# Substitutions in a minibinder against an SRPBCC family protein

The target was an SRPBCC family protein.

Target sequence: MQIQTKSQVIVKARIETVFDVSTDSQNLPKFFTGYQGIPSIVSAKNIDGLPLHEGSIRIVDNSDGSSIEEVIVSLKRPKMQQYELVKGFKPPFSWLVRTASGQWLYETIDTETKVTWSFDFEIPNIFAYMIFRLAVRRSFQQAQDICLRNLKEYIENRRE

Starting binder sequence: SQKLAEAKMLYEQAKEGIASDKADAKRLKAVLKRLKEAGKAGSLEAKLLEIAIKEVEEEIKQLEKQLPYKKARIEKLEKEVAAEEKKAKQ

Predicted structure:
Amino acid sequence: MQIQTKSQVIVKARIETVFDVSTDSQNLPKFFTGYQGIPSIVSAKNIDGLPLHEGSIRIVDNSDGSSIEEVIVSLKRPKMQQYELVKGFKPPFSWLVRTASGQWLYETIDTETKVTWSFDFEIPNIFAYMIFRLAVRRSFQQAQDICLRNLKEYIENRRE
Amino acid sequence: SQKLAEAKMLYEQAKEGIASDKADAKRLKAVLKRLKEAGKAGSLEAKLLEIAIKEVEEEIKQLEKQLPYKKARIEKLEKEVAAEEKKAKQ
Repeated sequence: MQIQTKSQVIVKARIETVFDVSTDSQNLPKFFTGYQGIPSIVSAKNIDGLPLHEGSIRIVDNSDGSSIEEVIVSLKRPKMQQYELVKGFKPPFSWLVRTASGQWLYETIDTETKVTWSFDFEIPNIFAYMIFRLAVRRSFQQAQDICLRNLKEYIENRRE
Repeated sequence: SQKLAEAKMLYEQAKEGIASDKADAKRLKAVLKRLKEAGKAGSLEAKLLEIAIKEVEEEIKQLEKQLPYKKARIEKLEKEVAAEEKKAKQ
């Protein structure tokens, strides 16, 4: 069974700028600040210490003490990032979700950039589906919306 | 205008949300059908699926009620942009 979330924002910046800022792992704590049971990112880094690339392993440390390993499956600068969350989930999330994947899509609209950030959650059964849909999905959606708003404000305020 | 671009984005997002929810309802109904064919129509699992399907269908209804309002906002902003452009040419 599957649950998807999606968040979108329009940023007054060139697509390359938005892509590079959002794919710099050191920036993630500035943007993903959590919401109602969804933890914030405390730190994130690429294991090899290099800029993000296909095959990178990104370690994301969260405010709930979890440490999520993310594998970059596809990276097509400046238009797309696709990744999988492969391990490190804590209860209760580990009980509700078998696997999860995330995708960032970037599109130029006039002189601005539209960012679409989606998650796809693989849910093991109908009981987990009901709990996730009723108790988790909306909070995760809100955490994504806040993250994209923080990204927009960071980039746009820096530009003046 | 960024306000116009954002209004268009929100309208398309609502349409995509409706399409996604309709696909989810279809998948949930297929699972429920298979449970009924297996003689499990009275199971707790089947009852939870019926509740999930109703919840998804109610969300579709709410999104559909919002579409005309979102479209009207686009039309209003388009008129405002057109008026601003006309005034700027005078």

Nothing here was measured: every structure and every effect on binding came from a computational prediction.

## The target's helical surface

In step 1, the substitutions E45A and A52I were expected to leave binding about as it was. Both lay in the binder's second helix. Glu45 had rested against target Ile126, a contact that the short alanine lost. The larger Ile52 reached Ile126 while keeping the contacts Ala52 had made with target Tyr129 and Met130. The gain may have offset the loss, and the starting design remained the running best.

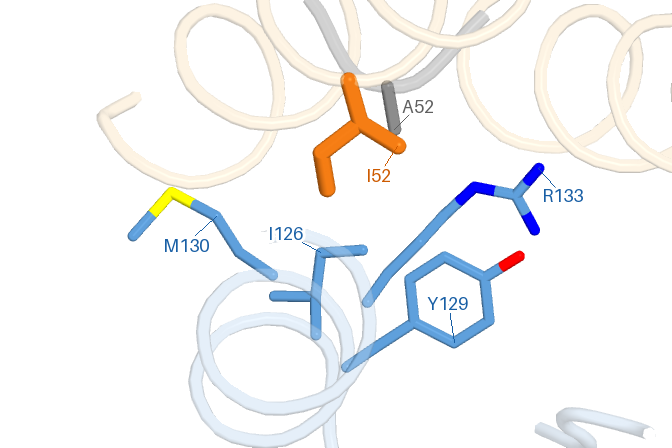
A52I beside target Ile126, Tyr129 and Met130, with the old side chain in gray, the new one in orange and target residues in blue. These views use one predicted model apiece and draw its polar contacts as dashes; a bond that most other predictions lack is treated as absent in the text.

With E16D and E59R in step 2, the binder was predicted to hold the target far less firmly. Glu16 in its first helix had formed a salt bridge with target Lys6, and Glu59 in its second had paired with target Arg133 and Arg137. Afterwards the binder could not be placed reliably. Aspartate has less reach than glutamate, and an arginine facing other arginines invites repulsion, so either change could have been responsible. Neither was kept.

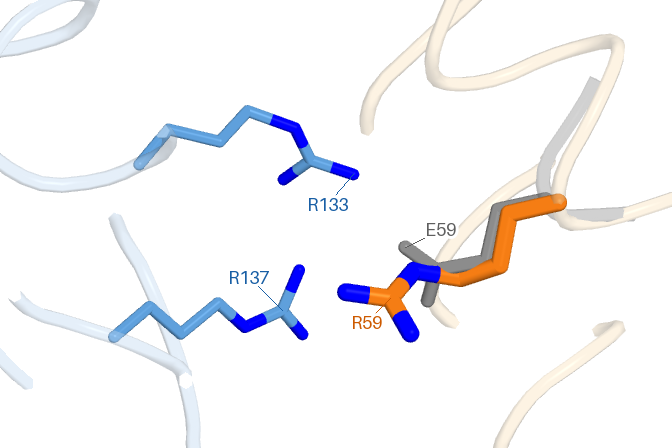
E59R with target Arg133 and Arg137.

Had L28E and L48V been adopted in step 3, the target would have been held more weakly, according to the prediction. In the binder's first helix, Leu28 had leaned on target Tyr129. Glu28 stayed there, adding a hydrogen bond to the tyrosine and a salt bridge to target Arg133, but binder Asp21 and Asp24 lost their bridges to that arginine. In the second helix, Leu48 had covered target Phe127 and Met130, whereas valine reached only Met130. The new charge pair may simply have displaced others while nonpolar contact shrank. The starting design stood.

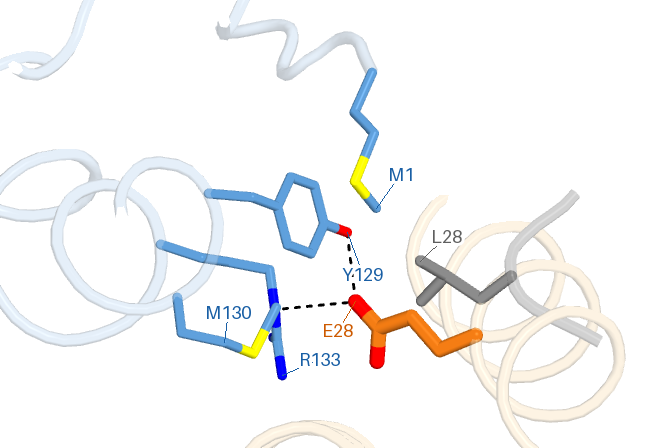
L28E among target Met1, Tyr129, Met130 and Arg133.

## The target's strands and loops, and the patch around its Ile126

As for A5K and L49T in step 4, the binder ended up binding better in the model. Ala5, early in its first helix, had only grazed target Ile10. Lys5 lay along target Ile109 and Asp110 and formed salt bridges with Asp110 and Glu112. In the binder's second helix, threonine retained little of the contact Leu49 had made with target Ile126. A long, positive side chain meeting an acidic patch was the likelier source of the gain, although the substitutions were not tested separately. Both entered the running best.

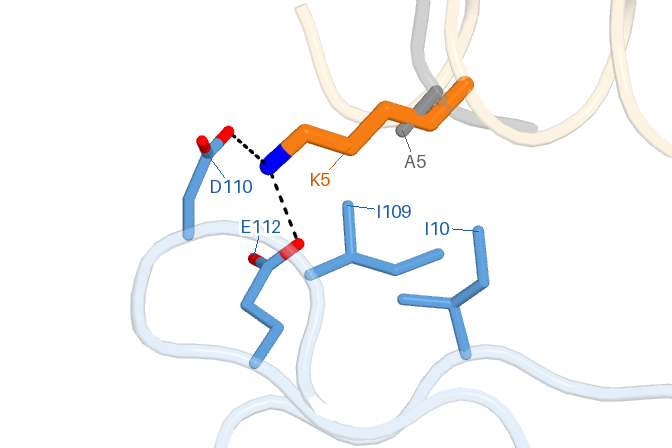
A5K with target Ile10, Ile109, Asp110 and Glu112.

Against the running best, Q2E and T49L in step 5 likely lost on predicted binding. Binder Gln2 had touched target Lys12 and made hydrogen bonds to target Lys152 and the backbone of Ile10. Glu2 formed salt bridges with those lysines but gave up the backbone bond, as a carboxylate cannot donate one. Binder Leu49 settled back against target Ile126. These mostly favorable-looking contacts did not clearly explain the loss, and the pair was discarded.

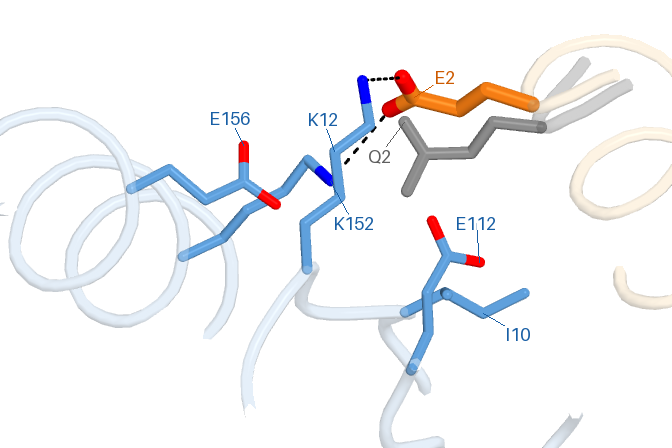
Q2E near target Ile10, Lys12 and Lys152.

The step 6 variant, carrying Q2L and A52T, might well have bound about as tightly as the running best, by the model's estimate. Binder Leu2 lay against target Ile10 and Lys12 without the hydrogen bonds of glutamine, while Thr52 met target Tyr129 just as alanine had. Elsewhere, binder Asp21 and Asp24 gained salt bridges to target Arg137 and Arg133, respectively, which perhaps helped to compensate. The running best did not change.

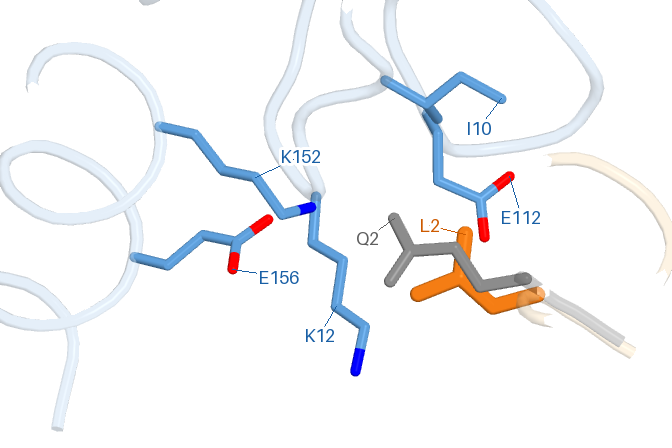
Q2L near target Ile10, Lys12 and Lys152.

In step 7, K5A and T49A were expected to weaken binding. Returning binder position 5 to alanine removed the salt bridges to target Asp110 and Glu112, leaving a faint touch on Ile10. Binder Ala49, like the threonine before it, only brushed target Ile126. The contacts therefore again suggested that the lysine mattered, though an effect at position 49 could not be excluded. Lys5 and Thr49 stayed.

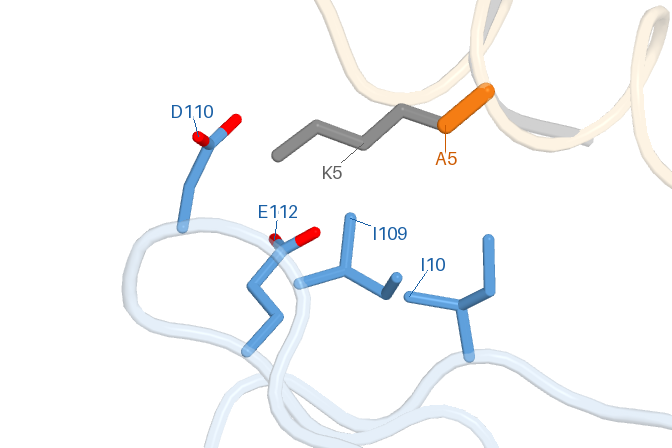
K5A with target Ile10, Ile109, Asp110 and Glu112.

## The target's N-terminal strand and nonpolar helix face

With S20Q and L48I in step 8, the modelled binder held the target more firmly. Gln20, in its first helix, made only glancing contact with target Gln4, as serine had. In the second helix, Leu48 had touched target Ile126 and Phe127; Ile48 kept these contacts and added Met130, which binder Ala52 also regained. Isoleucine is the same size as leucine but branches nearer the backbone, and that shape may have fitted this nonpolar surface better. Both substitutions were carried forward, with their separate contributions unknown.

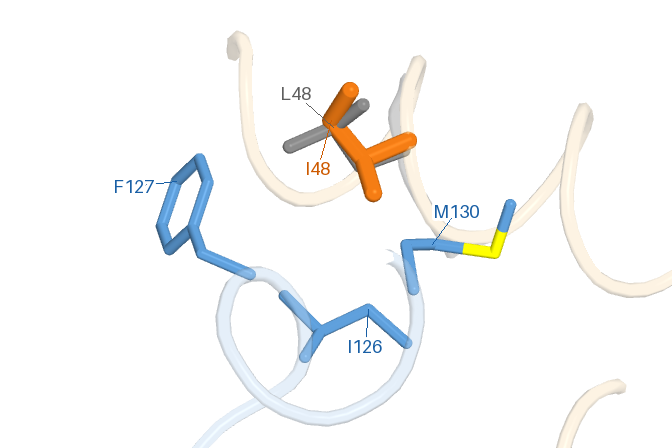
L48I against target Ile126, Phe127 and Met130.

Were K8R and D24Q adopted in step 9, the prediction ran, the target would be held more tightly. Both sat in the binder's first helix, where neither residue at position 8 made lasting contact with the target. Asp24 had by now only skimmed target Tyr129 and Arg133. Gln24 rested on Tyr129 and hydrogen-bonded both to it and to the backbone of target Gln2. A longer, neutral side chain able to donate and accept hydrogen bonds plausibly suited this site, though Arg8 may have helped indirectly. The pair joined the running best.

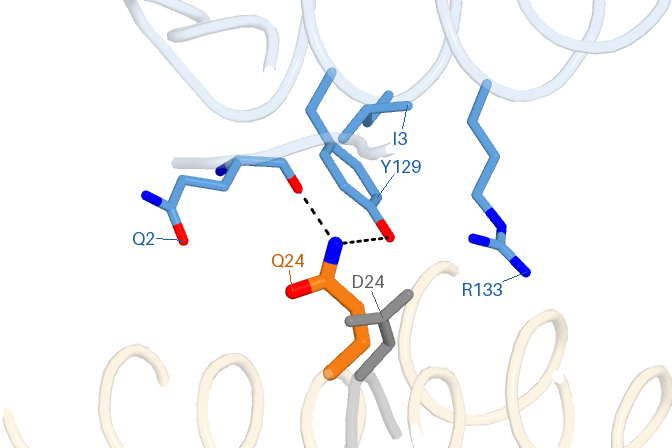
D24Q among target Gln2, Ile3, Tyr129 and Arg133.

As for E45K and A52T in step 10, the binder ended up with worse predicted binding. Its Glu45 had spanned target Ile126 and Phe127, but Lys45 met only Ile126. Its Ala52 had nestled against target Tyr129 and Met130, but Thr52 met only Tyr129, from which binder Leu28 also drew away. Looser packing along the target helix was a reasonable explanation, and neither substitution was kept.

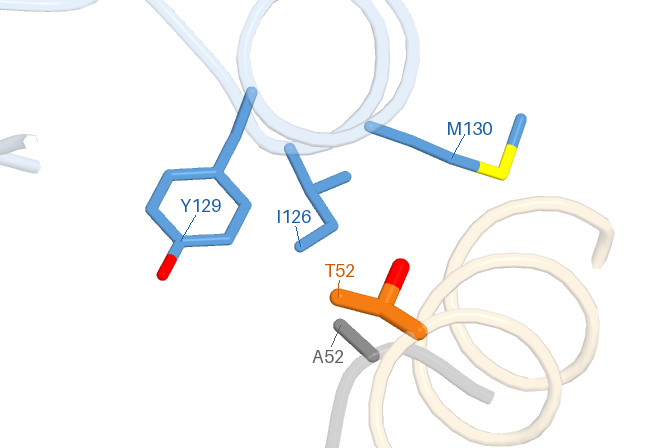
A52T beside target Ile126, Tyr129 and Met130.

Against the running best, Q2L and E45K in step 11 likely lost by a wide margin on computed binding. Binder Gln2 had contacted target Lys12, and Glu45 had contacted target Ile126 and Phe127; neither replacement found a steady partner. The binder shifted on the target, and its Lys5 lost the salt bridges to target Asp110 and Glu112. Each substitution had done less harm when paired with A52T, so disturbing these separate anchors together may have let the binder slip. Both were dropped.

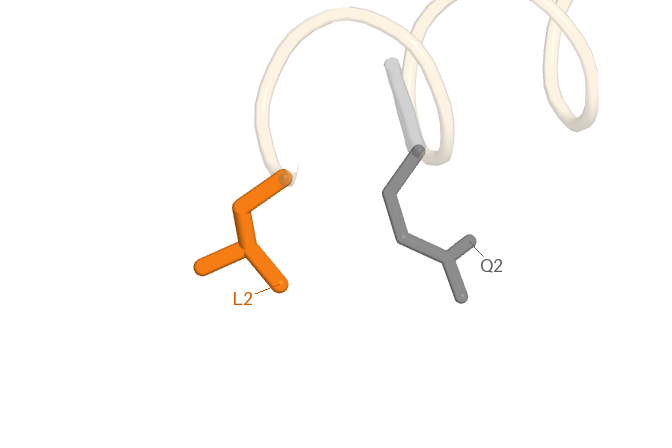
Q2L, with the old binder laid onto the new pose and no target residue close enough to be drawn.

The step 12 variant, with R27F and A52T, might well have bound less tightly than the running best, going by the prediction. In the binder's first helix, Arg27 had scarcely reached target Gln2, whereas Phe27 lay against target Met1. However, binder Gln24 no longer rested on target Tyr129, and Thr52 again kept Tyr129 but lost target Met130. The new aromatic contact apparently did not repay these losses, and the running best stood.

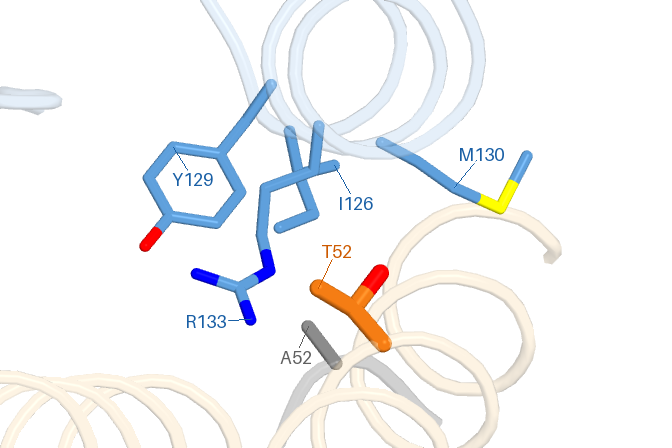
A52T with target Ile126, Tyr129, Met130 and Arg133.

In step 13, I48F and A52T were expected to weaken binding. In the running best, binder Ile48 lay on target Ile126 and Phe127; the bulkier Phe48 traded Ile126 for Met130. Binder Thr52 once more touched target Tyr129 without Met130. Its polar hydroxyl may have suited this surface poorly, since size alone would not explain why isoleucine was tolerated in step 1. Still, A52T never appeared alone, and it had been part of a tie in step 6, when Ala52 had no Met130 contact to lose. The pair was set aside.

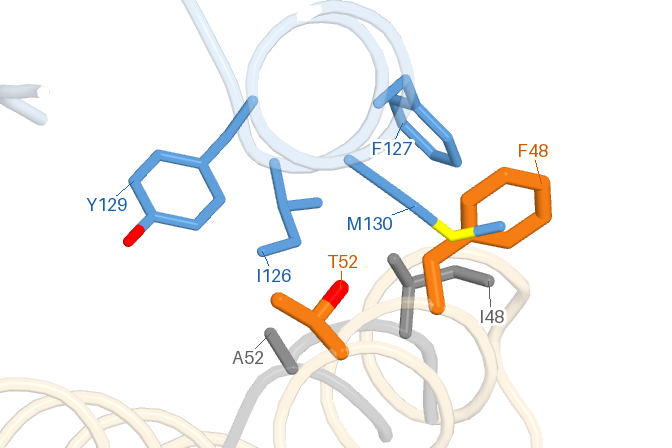
I48F and A52T against target Ile126, Phe127, Tyr129 and Met130.

## The target's arginine cluster

Had Q2E and E59N been adopted in step 14, the predicted hold on the target would have been far weaker. Binder Glu59 had formed salt bridges with target Arg133, Arg137 and Arg138, whereas the shorter, neutral asparagine hardly reached Arg133. Binder position 2 went from touching target Lys12 to pairing with Lys12 and Lys152, while binder Lys5 lost its bridge to target Asp110. Q2E had accompanied a smaller loss in step 5, which suggested that removing the charge at position 59 was costly. Neither substitution was retained.

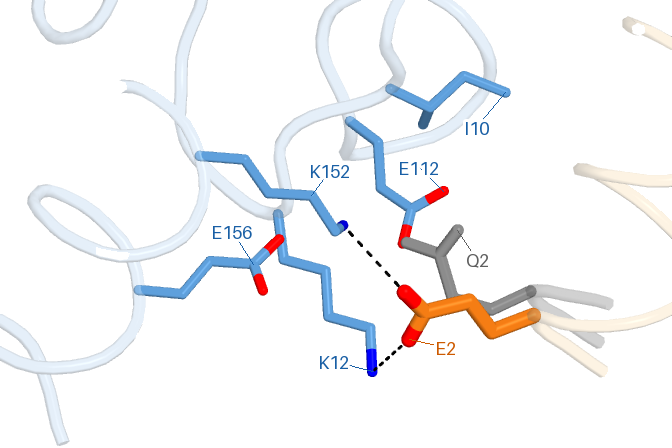
Q2E among target Ile10, Lys12, Glu112, Lys152 and Glu156.

As for L28V and E59Y in step 15, the binder ended up binding far worse in the model. Its Val28 still touched target Tyr129, as leucine had. Its Tyr59 lay against target Arg137 and Arg138 but could not replace the salt bridges of glutamate. Positive, small polar and aromatic replacements at position 59 had now all accompanied large losses, pointing to a need for negative charge, although each came with another substitution. The running best was unchanged.

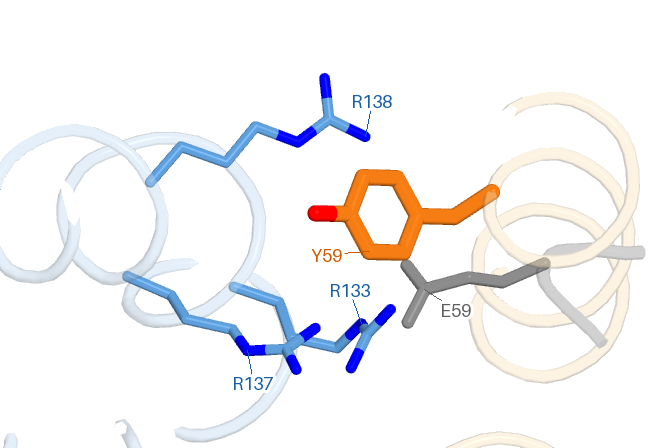
E59Y with target Arg133, Arg137 and Arg138.

## The whole interface

The best design overall came from step 9 and carried A5K, K8R, S20Q, D24Q, L48I and L49T. It was predicted to bind far better than the starting design, and its interface was modelled with confidence.

Final binder sequence: SQKLKEARMLYEQAKEGIAQDKAQAKRLKAVLKRLKEAGKAGSLEAKITEIAIKEVEEEIKQLEKQLPYKKARIEKLEKEVAAEEKKAKQ

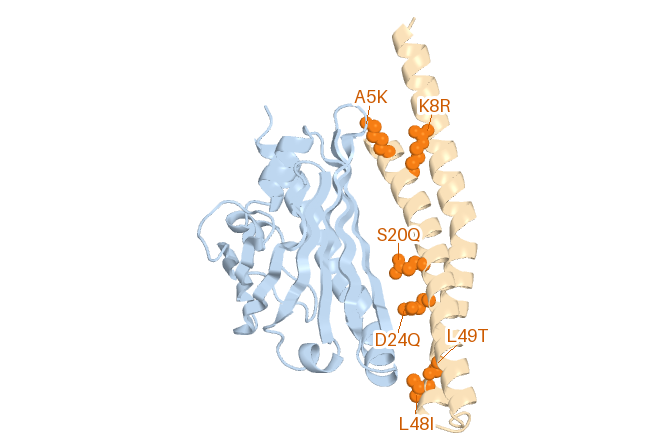
The final complex, with the target in pale blue, the binder in pale orange and the side chains that differ from the start as orange spheres.

The predictions favored charges that complemented the target's. On the binder, this meant glutamate at position 59 facing target Arg133, Arg137 and Arg138, and lysine at position 5 facing target Asp110 and Glu112. Binder Asp21 and Glu55 also paired with target Arg133, and binder Glu16 with target Lys6. Along the strands, the favored design placed its nonpolar Met9 across target Gln8, Val9, Ile10 and Lys114, and used glutamines at positions 20 and 24 for hydrogen bonds.

Against the target's helix face from Ile126 to Met130, the predictions favored a close, largely nonpolar fit from binder Leu28, Leu44, Ile48 and Ala52, flanked by Glu45 and Thr49. Although all the evidence came from paired substitutions, it argued against glutamate at binder position 2, lysine at 45 and probably threonine at 52, and most strongly against giving up the negative charge at 59.